Client: The target is a HEAT repeat domain-containing protein from Methanobacterium: MQAYLMGESRDPAYIPHLCEAVHDANGNVRRLSASALGKIKNPNGLDALISLLDDDKHQVRQYAAKSLGMIGDVRALPYLLKTSQDPVYYVKDSAQNAIKKIREKLTSKI

The starting nanobody, numbered sequentially, is: QVQLQESGGGLVQAGGSLRLSCAASGRTFSIDGMAWFRQTPGKEREFVAAIVLDVGSTLYADSVKGRLTISRGNAKNTVSLQMNVLKPDDTAVYYCAAFTRLGGRPSQYWGQGTQVTVSS

Predicted structure:
């Protein structure tokens, strides 16, 4: 099953497959898997996404940052803060937006 | 392993100041960032502030911005939290945390906590 379809399903049962796919040799597989983990919005994808913030391809880093913002777990904040220094503007912007989303989730809690 | 030791908590009157410190020891070479969280009884642990140790970039919860300041300490892998204009709502146990990524495997380490009590 393609990573796109797994993400659209919102089914956490695909998380182990997607967490394995973030190590694929193909950068498009890693990018799509990062996107899918964000759509599922489950903390079990957190460590895999954090590992992709150091990926060689900027599109993978960008999607990993975006997906971490969608999950909204505060554990990502120190890693995203470092990624907000990324030399590629779109990665930097995605990390800043993810930080903003996580902070907004924090302020909406009691 | 990484061990964290907080210090500097105590009792202070509203409007007062405190400085918390946290030192990391053990296998500290892998620490990317450090942070402060706080917790009151019956509530979830709340993010306060974080710092990336190598570049010094900081992030604050909206509730503490302008009053609390995280900074790197003089010693390696040490952070402090300067707490100014304290309010009774700041009463909590304050936890230091260290965030590592060794071999692509993120880990979080936590201190035992230090009590801050702000009386009105």
């Amino acid at each position: 099953m393609q990573a796109y379809l797994m993400g659209e399903s919102r089914d956490p049962a695909y998380i182990p497959h997607l967490c394995e796919a973030v190590h694929d040799a193909n950068g498009n597989v890693r990018r799509l898997s990062a996107s899918a983990l964000g759509k599922i919005k489950n903390p079990n994808g957190l460590d895999a996404l954090i590992s992709l913030l150091d990926d060689d391809k900027h599109q993978v880093r960008q999607y990993a940052a975006k997906s971490l913002g969608m999950i909204g777990d505060v554990r990502a904040l120190p890693y995203l803060l470092k990624t907000s220094q990324d030399p590629v503007y779109y990665v930097k912007d995605s990390a800043q937006n993810a930080i903003k989303k996580i902070r907004e989730k924090l302020t909406s809690k009691i | 392993q990484v061990q964290l030791q907080e210090s500097g908590g105590g009792l202070v009157q509203a409007g007062g100041s405190l400085r918390l410190s946290c030192a990391a020891s053990g296998r500290t070479f892998s620490i990317d960032g450090m942070a402060w969280f706080r917790q009151t009884p019956g509530k979830e642990r709340e993010f306060v502030a974080a710092i990336v140790l190598d570049v010094g970039s900081t992030l604050y919860a909206d509730s503490v911005k302008g009053r609390l300041t995280i900074s790197r300490g003089n010693a390696k892998n040490t952070v402090s939290l300067q707490m100014n204009v304290l309010k009774p709502d700041d009463t909590a146990v304050y936890y230091c945390a260290a965030f590592t990524r060794l071999g692509g495997r993120p880990s979080q380490y936590w201190g035992q906590g230090t009590q801050v009590t702000v009386s009105s």

Consultant: All the structures and binding changes here are computed predictions, not observations.

Client: The first round is S57Q in the binder's CDR2, where serine touches target L81 and hydrogen-bonds to target Q85. Is predicted binding worse or better?

Consultant: Neither; it is about unchanged. Glutamine keeps both contacts, while binder E44 loses its salt bridge to target K109. The starting sequence remains the working design.

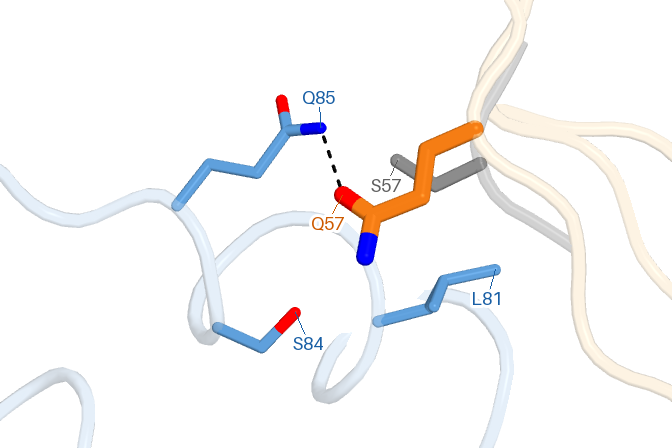
S57Q beside target L81, S84 and Q85, with the old side chain gray, the new one orange and target residues blue. Dashes in these pictures mark polar contacts in a single prediction; only those that persist from model to model count as bonds in the text.

Client: T58 in CDR2 only grazes target L81. Does T58K make a better binder in the model?

Consultant: No, it's much the same. Lysine also just brushes that leucine, apparently finding no partner for its charge. T58 stays.

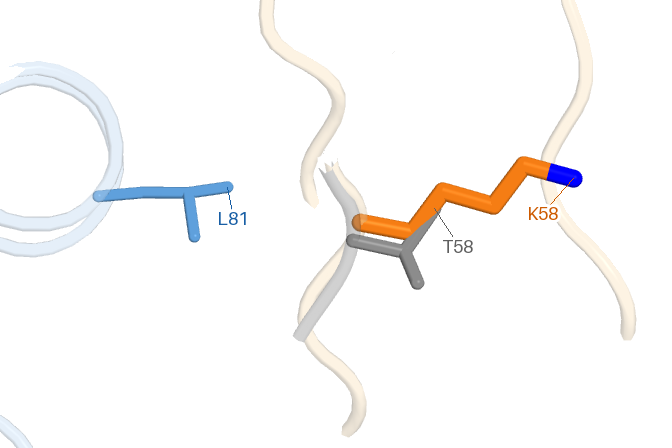
T58K beside target L81.

Client: L53 in CDR2 has no consistent target contact. Is L53I predicted to weaken binding?

Consultant: No, binding looks unaffected. Isoleucine makes no lasting contact either, which probably explains the indifference. L53 stays.

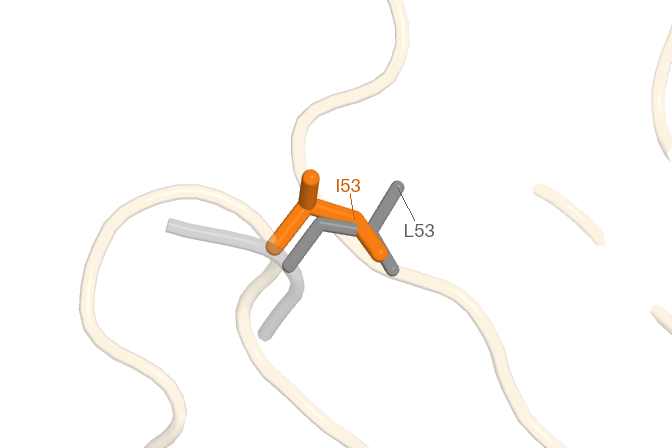
L53I, with no target residue near enough to draw.

Client: G104 in CDR3 lightly brushes target S51. After G104F, is the binder expected to be worse than the working design?

Consultant: Yes, it is predicted to bind worse, so glycine stays. The variant cannot be placed reliably on the target, leaving no contacts to explain why. The loop may need glycine's flexibility or small size.

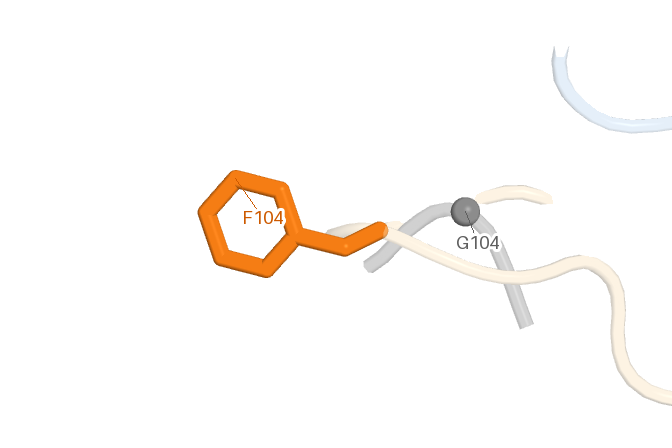
G104F, with no target residue near enough to draw.

Client: P106 in CDR3 rests against target D47, I50 and Y79. Is P106V favourable or unfavourable for predicted binding?

Consultant: Strongly favourable, and it joins the working design. Valine contacts target I50, R75 and Y79, and its backbone hydrogen-bonds to target D47. Proline lacks a backbone NH, so freeing that donor while staying hydrophobic plausibly helps. Elsewhere, binder D32 gains a hydrogen bond to target Y79 and binder V52 reaches target P78, while binder F37 and F99 lose target V74 and Y79, respectively.

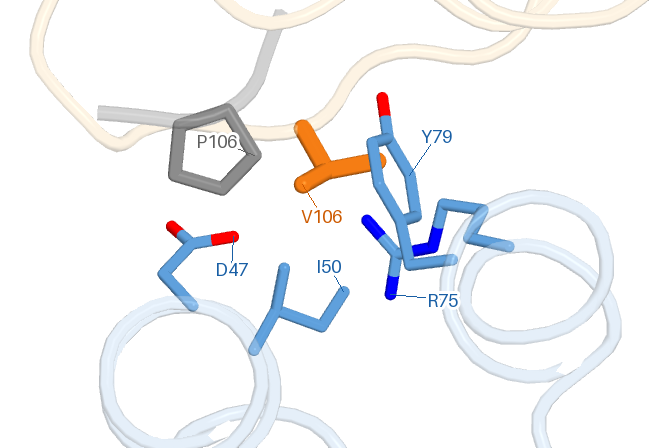
P106V among target D47, I50, R75 and Y79.

Client: F99 in CDR3 lies against target R75 and P78. Does the F99Q variant lose predicted affinity?

Consultant: Yes, a great deal, so F99 stays. Glutamine touches both residues and even hydrogen-bonds to the backbone of target R75. That bond probably cannot replace a broad ring lying on proline and the arginine's hydrocarbon stem.

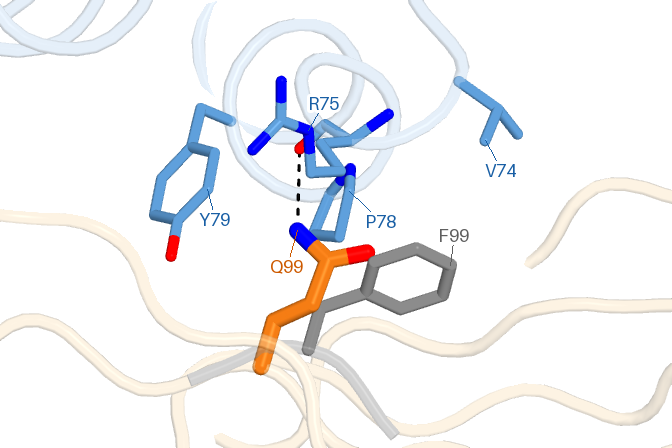
F99Q beside target V74, R75, P78 and Y79.

Client: V55 in CDR2 has no stable target contact. Is modelled binding worse or better with V55T?

Consultant: Neither. The similarly shaped threonine also finds no steady partner. Binder F37 regains target V74 without evident benefit, and V55 stays.

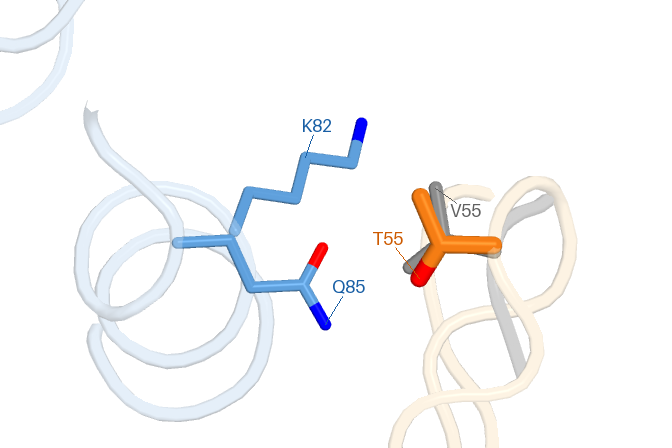
V55T near target K82 and Q85.

Client: R101 in CDR3 touches target I50 and Y79 and forms a salt bridge with target D54. Does R101S make a better binder in the predictions?

Consultant: No, a much worse one, so R101 stays. Serine keeps only target Y79. Losing the long side chain, the charge or both could be responsible.

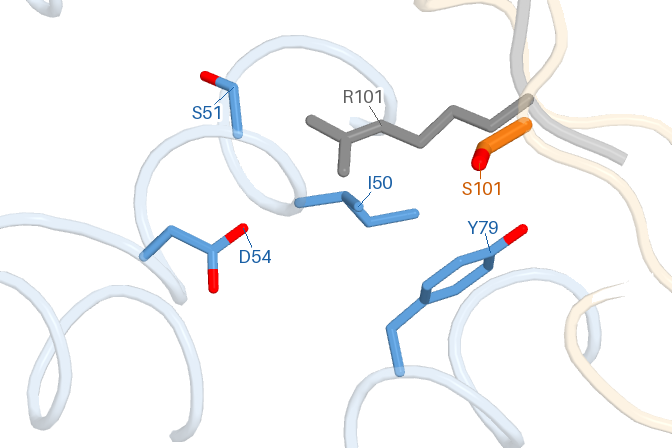
R101S with target I50, S51, D54 and Y79.

Client: L59 in CDR2 nestles among target L77, L81, I99 and R103. Does L59Y weaken computed binding?

Consultant: No, it looks unaffected. Tyrosine keeps target L81 and I99, loses L77 and hydrogen-bonds to R103, while binder F37 regains target V74. The gains and losses may cancel, and L59 stays.

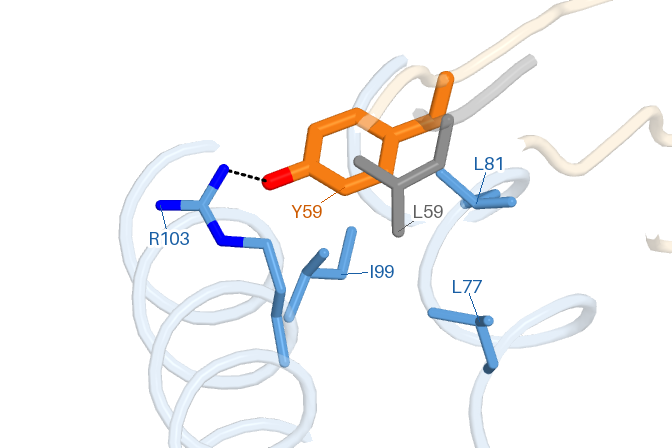
L59Y among target L77, L81, I99 and R103.

Client: D32 in CDR1 touches and hydrogen-bonds to target Y79. Is the binder predicted to be worse after D32E than the working design?

Consultant: Yes, it binds worse in the model, so the change is dropped. The longer glutamate trades target Y79 for a salt bridge with target K82, and several other contacts rearrange. Staying against the tyrosine may matter more than pairing charges.

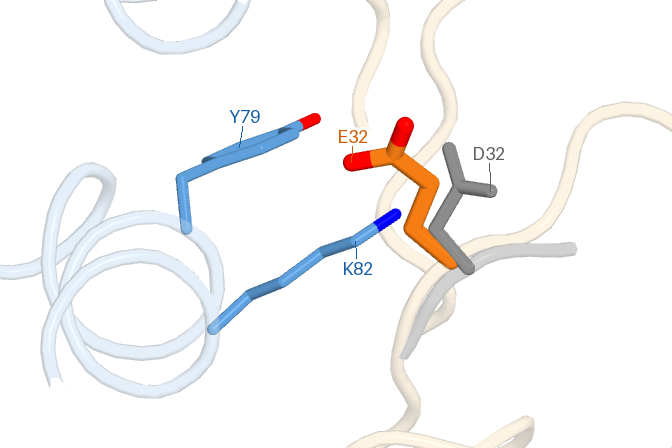
D32E beside target Y79 and K82, with the old binder laid onto the new pose.

Client: Q108 in CDR3 leans on target R75. Is Q108L favourable or unfavourable for modelled binding?

Consultant: Highly favourable, and it enters the working design. Leucine leans on the same arginine, perhaps suiting its hydrocarbon stem better, though the contacts hardly explain so large a gain. Binder R101 even loses target I50 and its salt bridge to target D54, so that bridge seems dispensable here.

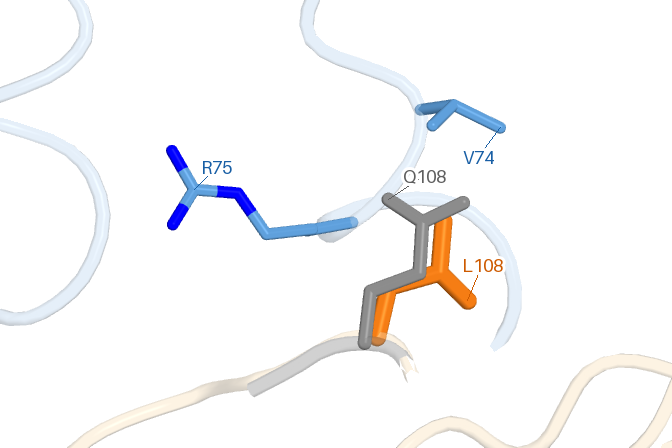
Q108L beside target V74 and R75.

Client: Binder D32 still touches and hydrogen-bonds to target Y79. Does the D32F variant lose predicted affinity?

Consultant: No, it gains, and the working design takes F32. The ring gives up the hydrogen bond but spreads across target P78, Y79 and K82. Unlike glutamate, it keeps the tyrosine and adds nonpolar surface, a likely source of the gain. Binder V52 and V55 also reach target K82, and binder T100 gains a backbone hydrogen bond to target Y79.

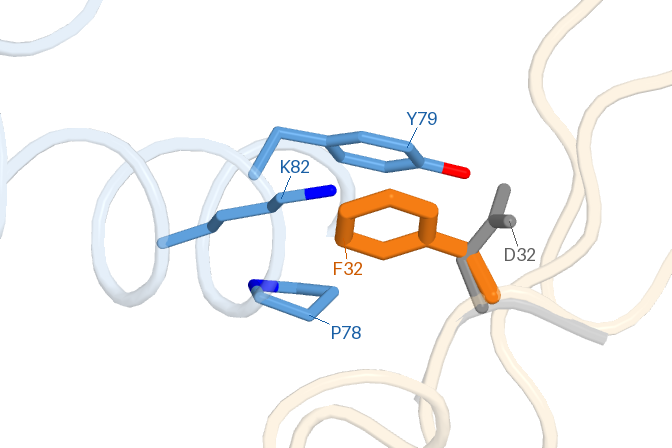
D32F beside target P78, Y79 and K82.

Client: Binder S57 touches target L81 and hydrogen-bonds to target Q85. Is predicted binding worse or better with S57N?

Consultant: Neither. Asparagine hydrogen-bonds to the backbone of target L81 and rests on target Q85, seemingly an even exchange. S57 stays.

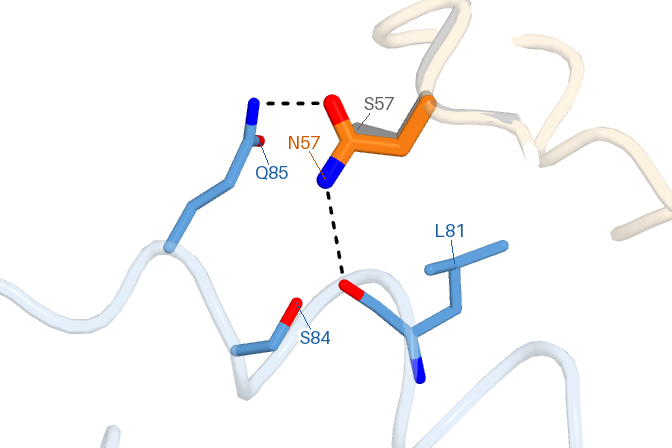
S57N beside target L81, S84 and Q85.

Client: Binder L108 sits against target R75. Is L108M expected to make a better binder?

Consultant: No, it's about the same, so L108 stays. Methionine keeps target R75 and adds target V74, suggesting that either hydrophobic side chain serves.

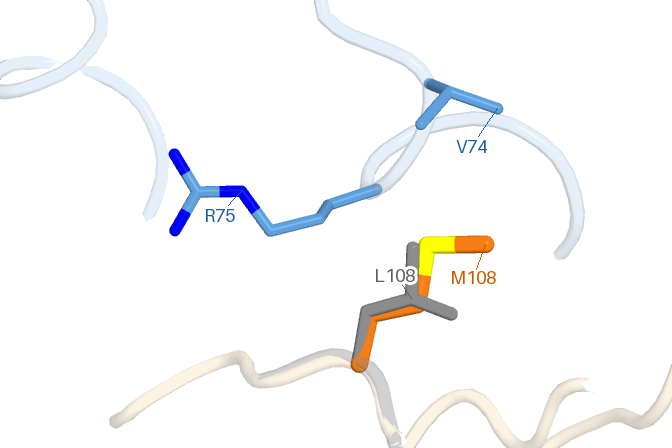
L108M beside target V74 and R75.

Client: Given serine's contact with target L81 and hydrogen bond to target Q85, does S57A weaken predicted binding?

Consultant: No, binding looks unaffected. Alanine keeps target L81 and loses the hydrogen bond, which therefore probably contributes little. The working design keeps S57.

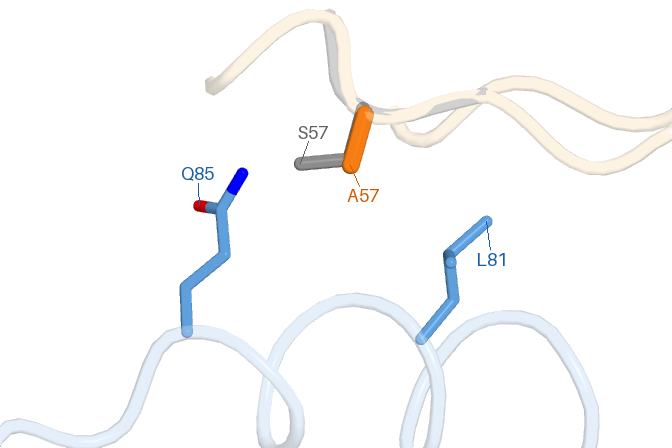
S57A beside target L81 and Q85.

Client: The binder's own D54, in CDR2, forms a salt bridge with target K82. Is the modelled binder worse after D54E than the working design?

Consultant: No, it is predicted to bind about the same, and aspartate stays. Glutamate scarcely reaches target K82, binder V52 and V55 lose that lysine, and binder F47 loses target L106. These contacts appear to be secondary.

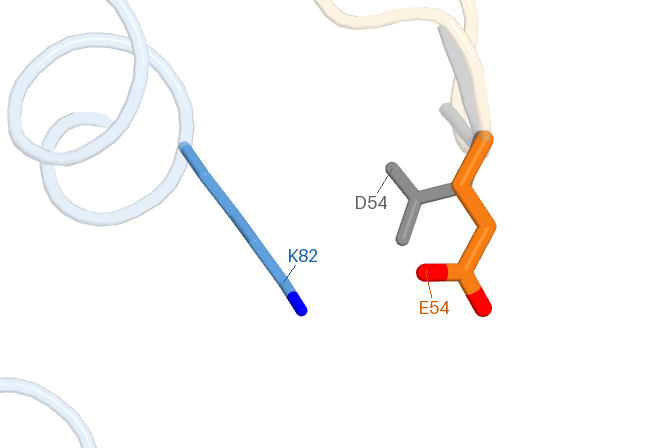
Binder D54E near target K82.

Client: S57R replaces the serine that meets target L81 and Q85. Does this variant lose computed affinity?

Consultant: No, predicted affinity is preserved. Arginine lies against both and hydrogen-bonds to target S84. As with the other replacements here, the position seems tolerant, and S57 stays.

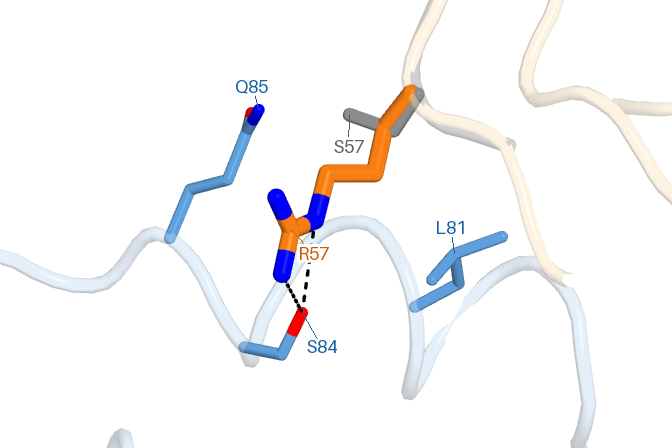
S57R beside target L81, S84 and Q85.

Client: Which design comes out best overall?

Consultant: The one carrying D32F/P106V/Q108L, predicted to bind far better than the start, with a confidently modelled interface: QVQLQESGGGLVQAGGSLRLSCAASGRTFSIFGMAWFRQTPGKEREFVAAIVLDVGSTLYADSVKGRLTISRGNAKNTVSLQMNVLKPDDTAVYYCAAFTRLGGRVSLYWGQGTQVTVSS

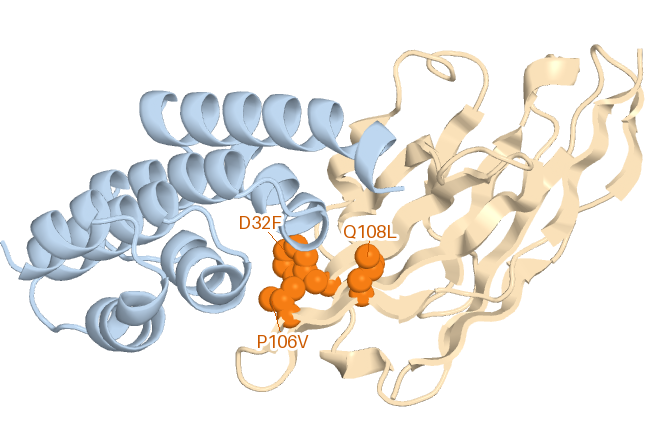
The final complex, with the target pale blue, the binder pale orange and the side chains of D32F/P106V/Q108L as orange spheres.

Client: What does this target want from a binder?

Consultant: The predictions favour nonpolar coverage of the target helix bearing R75, P78, Y79 and K82. On the binder, that means phenylalanine at 32 and 99, leucine or methionine at 108, and valine at 106, with its backbone free to bond to target D47. They also favour keeping the long arginine at 101, beside target I50 and Y79.

Around that core, binder 59 accepts leucine or tyrosine against target L81 and I99. Binder F47, V52, Y60 and D62 also make contacts, but no round tests them. The changes tried at binder 53, 54, 55, 57 and 58 make little predicted difference.

The predictions argue against glutamine at binder 99, serine at 101, glutamate at 32 and phenylalanine at 104. On this surface, a new hydrogen bond or salt bridge seems a poor trade for close packing around target P78 and Y79.